The binder, a nanobody, covers a largely helical surface of a Rhodococcus O-methyltransferase, where exposed hydrophobic side chains lie among acidic and basic ones. All structures and outcomes here are computed, and no affinity has been measured.

Target sequence: MTTPGPISATETRLAGTFDERSAGDKLASVMARTVGAKRVLIVDPVDGESTAHAVRAVGPRGRVVTLVATEAAADTVRSSLDEELAARVDLMVGEPLTTLARIRADDDSLFGVIDLHLRRIARDGPVDAGAQYVEWALVLGRPGTVLIADGVVGDGAVDTDGPAGDTLRAMLNLVAAHPRLDGTAVQTVGVHGRDGLLLAVITD

Starting nanobody: QVQLVESGGGLVQPRGSLRLSCAASGFKVSDAFSSWYRQAPGKEREMVSTISAITGSANYSDSVKGRFTISRDNAKNTVYLHMNSLKPEDTAVYYCNAGLGRSPPWGQGTQVTVSS

Predicted structure:
Amino acid sequence: MTTPGPISATETRLAGTFDERSAGDKLASVMARTVGAKRVLIVDPVDGESTAHAVRAVGPRGRVVTLVATEAAADTVRSSLDEELAARVDLMVGEPLTTLARIRADDDSLFGVIDLHLRRIARDGPVDAGAQYVEWALVLGRPGTVLIADGVVGDGAVDTDGPAGDTLRAMLNLVAAHPRLDGTAVQTVGVHGRDGLLLAVITD
Amino acid sequence: QVQLVESGGGLVQPRGSLRLSCAASGFKVSDAFSSWYRQAPGKEREMVSTISAITGSANYSDSVKGRFTISRDNAKNTVYLHMNSLKPEDTAVYYCNAGLGRSPPWGQGTQVTVSS
């Protein structure tokens, strides 16, 4: 498993300024406000920070759906949420490639932001897991939906030899070539370091 | 315009087999993530199987894993669900769906009944 490298003094100041503990925790919430998302999907986060930020961003009539693989991960997410925020989070436990199928894809239930956390699945899952998540994002999103995927940069994440790197490269190549996605890479910083993220939009 | 038509259901005895077909029109199945769902009376719809458009990788619910196989035939523009070792618990209406970025409407489905 590859971790992001240490951050500079400038990056440390930026992380403190924006109170961003892990790189990218706030990107989904900023994008949700930008596109006026009423629903945000967060897949496989390591803690509840991105969920907490997203639920604040969608407002009192909005909701966040957060998928975690285990009850232990679910408990971690719950611990980051006060009662008011938790009331607007739908937390689903189980392998996300399985639980995604339980999410309804009606017009009222499509997500304005889909935030994929790839570290666990890149390490432990099938080599095409990233491609499958992108395909689910196309099912559960709409034109204008913002897709975010973390874990693609850092000390050799995408450059890592082996299955984890293969998974990330395959996903990035899919997005770059897909006719309904327009994407780029961004680097973010938090107290725990920096991360490179895919940022994309569903175009039609 | 976009249509999915399910067929191949019927009455079958336990441990029997069936093949369901999902004929697509208005799009190519090679371009679309495809899935089978089922709904038993009084129960919510549940996922049965999916197949990736890009890689051909399949996923299955735990209740059918090892017994069902999803496949597709691009020349016939059709997705299949091969069901073996059928149990009474598999009795349901089966629906296919394709992920095109807009949900197509659910079709009529095809009834599978496994006698007890």

Residues are numbered sequentially along each chain, without an antibody numbering scheme. Initially, the binder's CDR2 hydrogen-bonds to the target's Asp128, Gln132 and Glu135, while framework residues Tyr37 and Met47 rest against target Ala101. Each step substitutes binder residues in the parent, the best design up to that point.

## Step 1: I54T

I54T in CDR2 is expected to reduce affinity and is not kept. The parent's Ile54 lies against target Glu135 and Leu174, with its backbone hydrogen-bonded to Glu135. The variant cannot be placed reliably, perhaps because a smaller, polar threonine covers the leucine poorly.

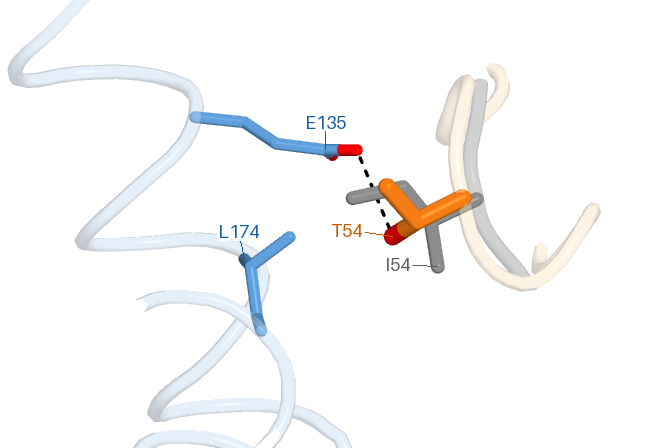
I54T beside Glu135 and Leu174, with the old side chain in gray, the new one in orange and target residues in blue. Only one of the repeated predictions is pictured each time, with dashes for its possible hydrogen bonds; the text follows the consensus of the predictions, so the two can differ.

## Step 2: G101S+S103G

With G101S+S103G in CDR3, predicted affinity rises, and both substitutions are carried forward. Binder Gly101 only grazes the target, whereas serine hydrogen-bonds to target Arg180. Binder position 103 gives up a faint contact with target Ala105. The new bond is a plausible cause, though the substitutions are not tested separately.

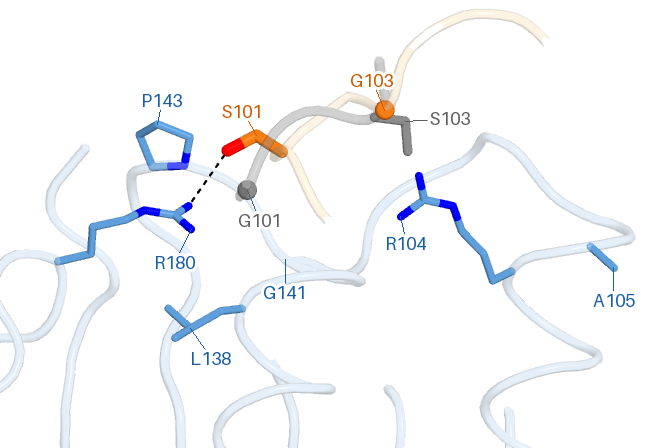
G101S+S103G with target Arg104, Ala105, Leu138 and Arg180.

## Step 3: I54F+P104A

The predicted effect of I54F+P104A is positive, and this variant becomes the parent. Phe54 retains the backbone bond to target Glu135 and the contact with Leu174. In CDR3, binder Pro104 has no lasting contact, but alanine forms a backbone hydrogen bond to target Arg104. Either the larger hydrophobic ring or a less constrained loop could contribute.

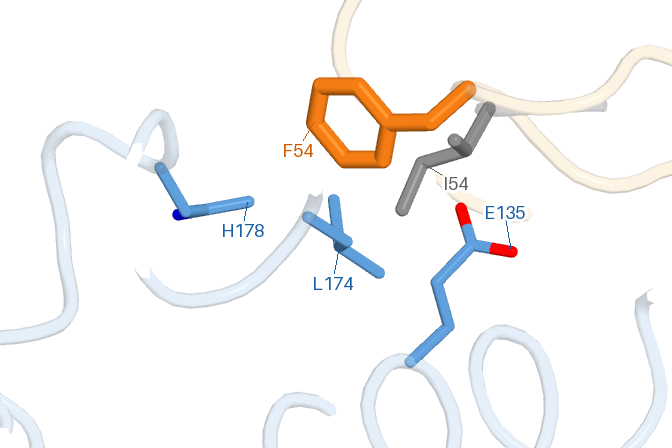
I54F with target Glu135, Leu174 and His178.

## Step 4: F33I

F33I in CDR1 is expected to enhance affinity and is retained. Phe33 contacts target Glu135, Trp136 and Val139; isoleucine keeps Glu135 and Trp136, while binder Ser52 gains contact with target Gln132. The smaller hydrophobic side chain may let CDR2 settle closer.

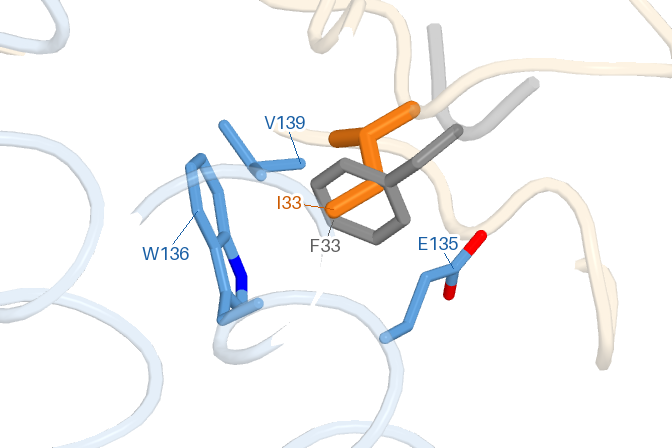
F33I with target Glu135, Trp136 and Val139.

## Step 5: G99Q+R102N

G99Q+R102N in CDR3 leaves predicted affinity about the same, so the parent stays. Binder Gly99 just brushes target Val139, whereas glutamine lies against Arg104, Trp136 and Val139 and hydrogen-bonds to Arg104. Binder position 102 has no persistent contact before or after. Why the added contacts bring no gain is unclear.

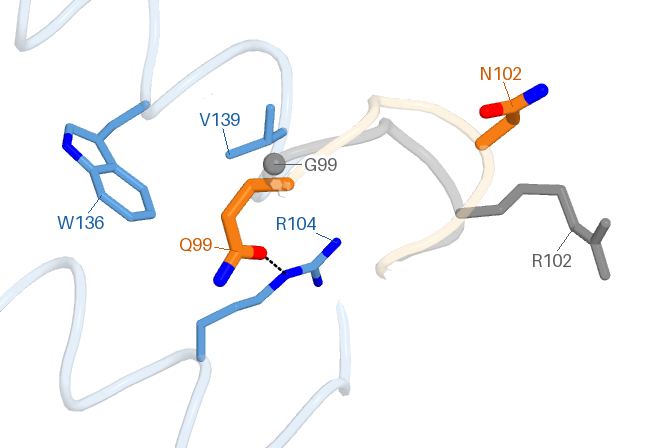
G99Q+R102N with target Arg104, Trp136 and Val139.

## Step 6: S52D+F54M

Predicted affinity falls sharply with S52D+F54M, which is discarded. In the parent, Ser52 touches target Gln132 and hydrogen-bonds to Glu135, while Phe54 lies against Glu135, Leu138, Leu174 and His178. The variant has no dependable binding geometry. Repulsion between aspartate and Glu135 is a likely factor, though losing the ring may also matter.

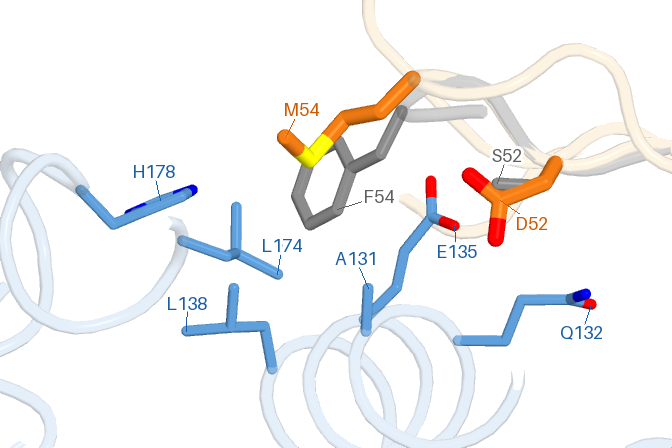
S52D+F54M laid onto the parent's pose, with target Gln132, Glu135, Leu174 and His178.

## Step 7: S52T

For S52T, the predicted effect is negative, and the parent is unchanged. Threonine still touches target Gln132 but loses the hydrogen bond to Glu135. Binder Thr55 trades its bond to target Asp128 for a backbone bond to Glu135, Ile33 reaches target Val139, and binder Arg45 approaches the like-charged target Arg104. The added methyl group appears to shift the interface unfavorably in this parent.

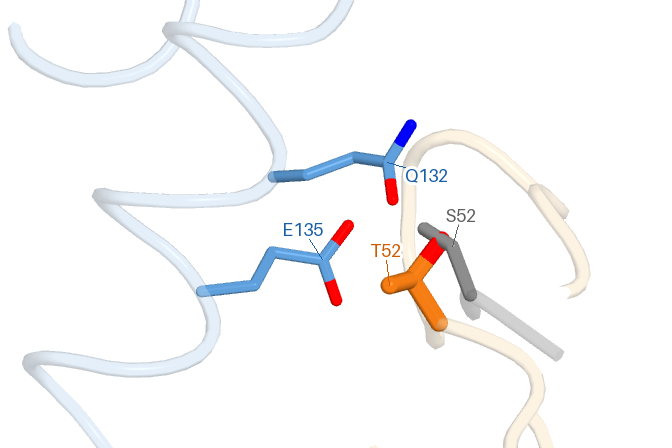
S52T with target Gln132 and Glu135.

## Step 8: A53Y+F54Y

A53Y+F54Y has little effect on predicted affinity and is not adopted. Both positions keep their backbone bonds to target Glu135. Tyr53 adds contact with that glutamate, while Tyr54 retains Glu135 and Leu174 but loses Leu138 and His178. These gains and losses may cancel.

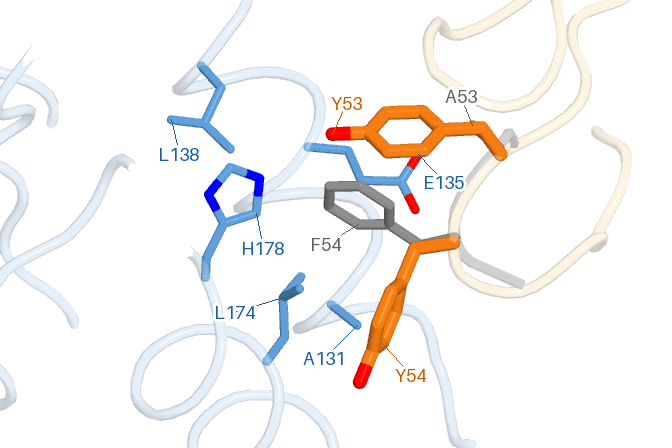
A53Y+F54Y with target Glu135, Leu138, Leu174 and His178.

## Step 9: S57H

S57H in CDR2 is expected to reduce affinity greatly and is dropped. Like serine, histidine hydrogen-bonds to target Asp128, and it also presses against Pro126 and Asp128. These contacts do not explain the loss, although the ring may be too bulky here.

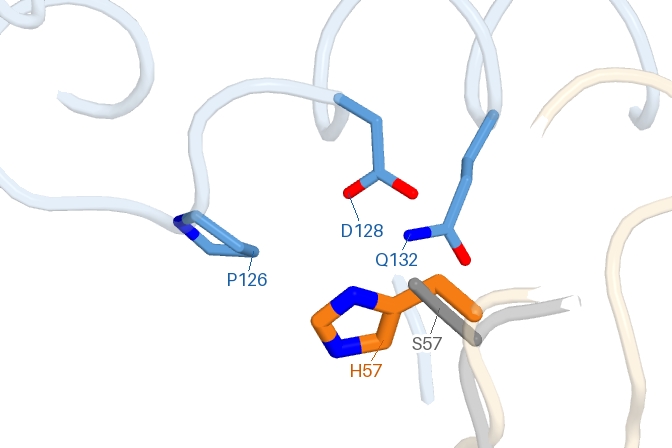
S57H with target Pro126, Asp128 and Gln132.

## Step 10: S30T+S52T

Predicted affinity falls with S30T+S52T, and neither substitution is kept. Position 30 in CDR1 makes no consistent target contact as serine or threonine. Thr52 again touches target Gln132 without bonding to Glu135, so the result probably repeats the effect in step 7.

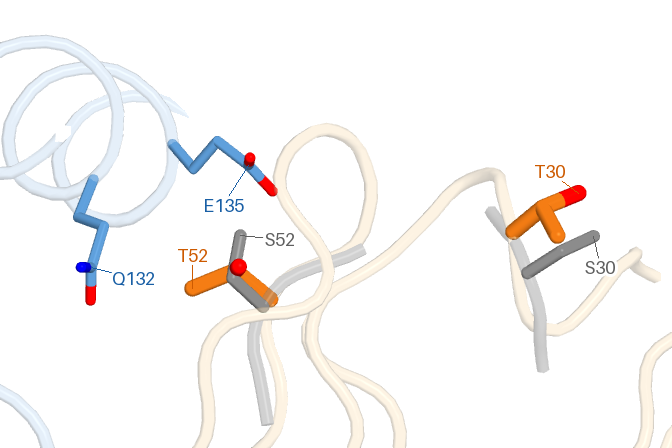
S30T+S52T with target Gln132 and Glu135.

## Step 11: S52D+N59T

S52D+N59T has a strongly negative predicted effect and is set aside. It replaces the CDR2 side chains that hydrogen-bond to target Glu135 and Gln132, respectively, and no trustworthy complex emerges. As in step 6, an acid beside Glu135 is suspect, but the loss of Asn59 may contribute.

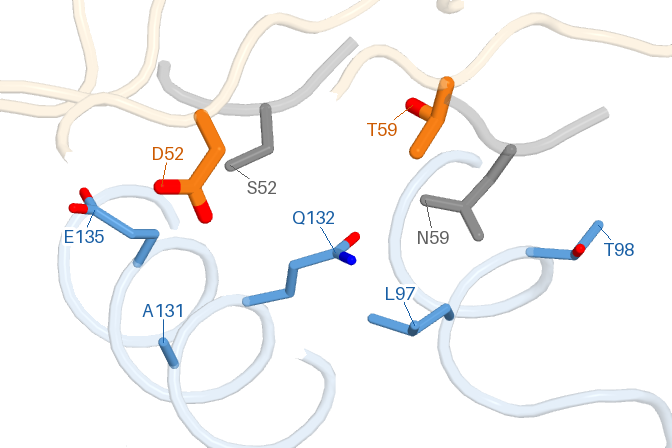
S52D+N59T with target Leu97, Gln132 and Glu135.

## Step 12: S52T+A53G

With S52T+A53G, predicted affinity drops steeply, so the parent stands. Thr52 touches target Gln132 and Glu135 without serine's hydrogen bond, while Gly53 keeps the backbone bond to Glu135. Binder Thr55 leaves target Asp128 to bond with Glu135, and Ile33 gains target Val139. The loss exceeds that for S52T alone, possibly because glycine loosens the loop.

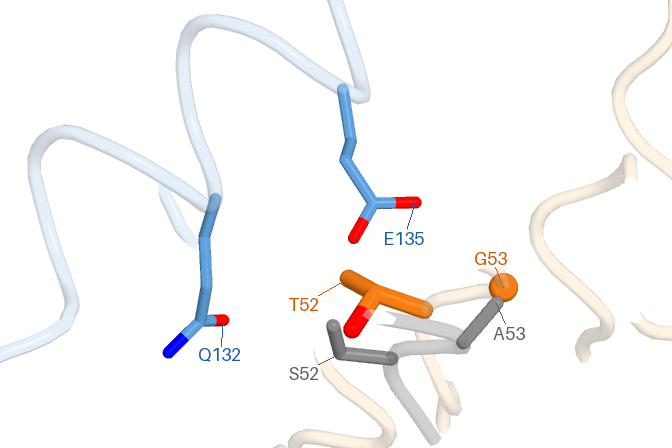
S52T+A53G with target Gln132 and Glu135.

## Step 13: I33E

A large reduction in affinity is expected from I33E, which is not retained. Ile33 rests against target Glu135 and Trp136, whereas the glutamate variant finds no convincing placement. A carboxylate probably suits neither the neighboring acid nor the hydrophobic tryptophan.

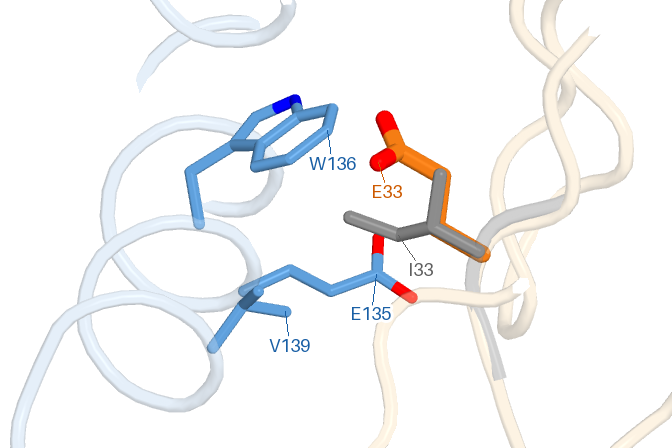
I33E laid onto the parent's pose, with target Glu135, Trp136 and Val139.

## Step 14: S52K+S57N

The predicted effect of S52K+S57N is strongly negative, and the pair is discarded. The parent's serines hydrogen-bond to target Glu135 and Asp128, respectively; the variant's position is uncertain. Lysine complements this acidic patch in charge but may be too long, and the part played by Asn57 is unresolved.

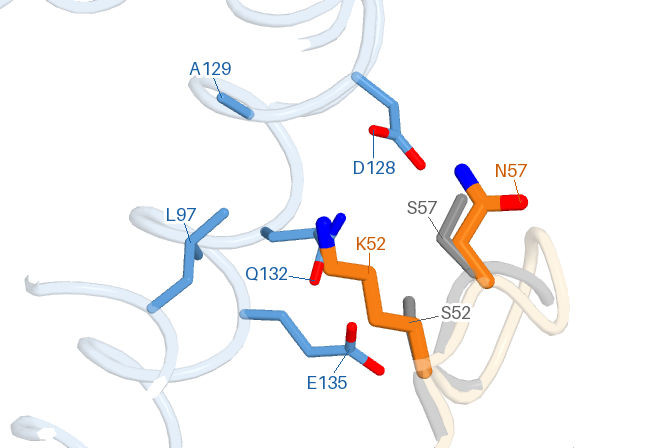
S52K+S57N laid onto the parent's pose, with target Asp128, Gln132 and Glu135.

## Step 15: F54I+N59S

F54I+N59S lowers predicted affinity and is not carried forward. Ile54 keeps target Glu135 and Leu174 but loses the ring's contacts with Leu138 and His178. Ser59 only skims target Leu97 and Gln132, lacking asparagine's hydrogen bond to Gln132. A new salt bridge between binder Glu44 and target Arg102 apparently fails to offset the shorter reach of these side chains.

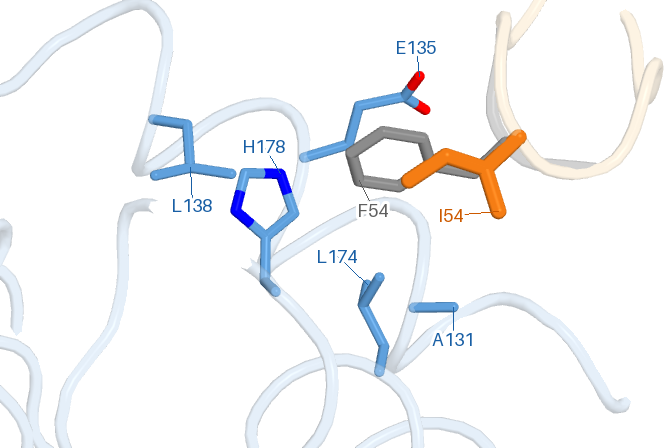
F54I with target Glu135, Leu138, Leu174 and His178.

## Step 16: S52K+F54V

Predicted affinity falls markedly with S52K+F54V, leaving the parent in place. The pair replaces the serine bonded to target Glu135 and the ring covering Leu174, and the resulting complex is poorly defined. Crowding by lysine and reduced coverage by valine are both plausible causes.

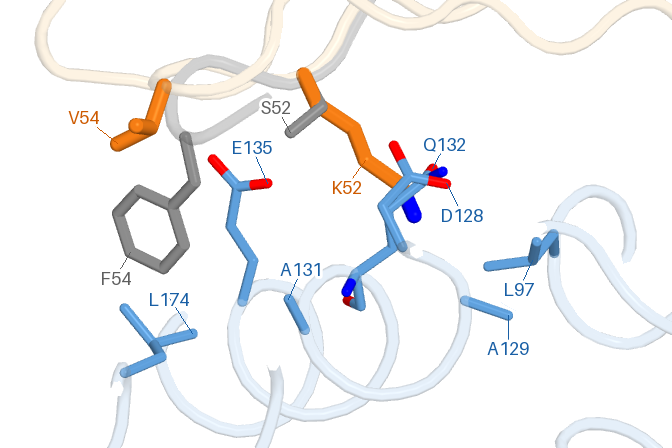
S52K+F54V laid onto the parent's pose, with target Gln132, Glu135 and Leu174.

## Step 17: S52T+G99A

S52T+G99A is expected to enhance affinity, and both substitutions are kept. Here Thr52 preserves the hydrogen bond to target Glu135 and lies against both it and Gln132. Where Gly99 only brushes target Val139, alanine fits against Arg104, Trp136 and Val139. Binder Ile33 gains target Val139, and Phe54 exchanges side-chain contact with Glu135 for Ala177 and Pro179. Binder Met47 leaves target Ala101, and Thr55 loses its bond to Asp128. Since S52T alone is unfavorable, the gain probably comes from Ala99 or from the combination.

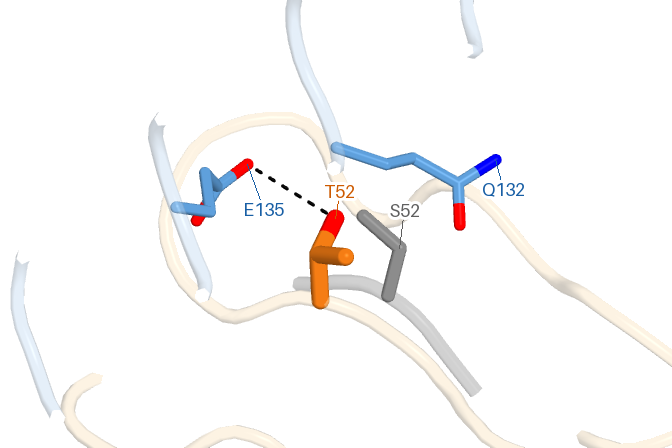
S52T with target Gln132 and Glu135.

## What the predictions favor

The best design comes from step 17 and carries F33I+S52T+I54F+G99A+G101S+S103G+P104A. Its interface is modelled with confidence, and its predicted affinity is far above that of the starting nanobody.

Final nanobody: QVQLVESGGGLVQPRGSLRLSCAASGFKVSDAISSWYRQAPGKEREMVSTITAFTGSANYSDSVKGRFTISRDNAKNTVYLHMNSLKPEDTAVYYCNAALSRGAPWGQGTQVTVSS

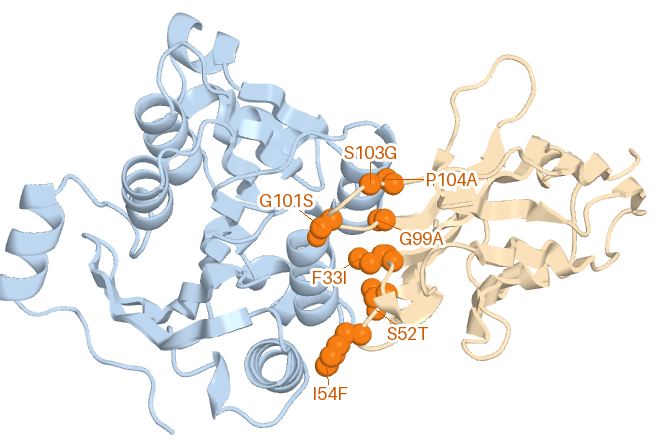
The final complex, with the target in pale blue, the binder in pale orange and substituted side chains as orange spheres.

Target Glu135 anchors CDR2, accepting hydrogen bonds from the binder's backbone at positions 53 to 55 and from the Thr52 and Thr55 side chains. The predictions favor a small hydroxyl side chain at binder position 52, with threonine beneficial only alongside Ala99. They also favor serine at 57, facing target Asp128.

Hydrophobic contacts flank this anchor. Binder Phe54 covers target Leu174, Ala177, His178 and Pro179, while Ile33 and the compact Ala99 meet target Trp136 and Val139. In CDR3, binder Ser101 bonds to target Arg180, and the backbone at 100 and 101 engages target Arg104. Framework Tyr37 holds the backbone of target Ala101.

The predictions argue against glutamate at binder position 33, threonine at 54 and histidine at 57. Charged residues at 52, glycine at 53 and shorter side chains at 59 also look unfavorable, though each is seen only in combination with another substitution.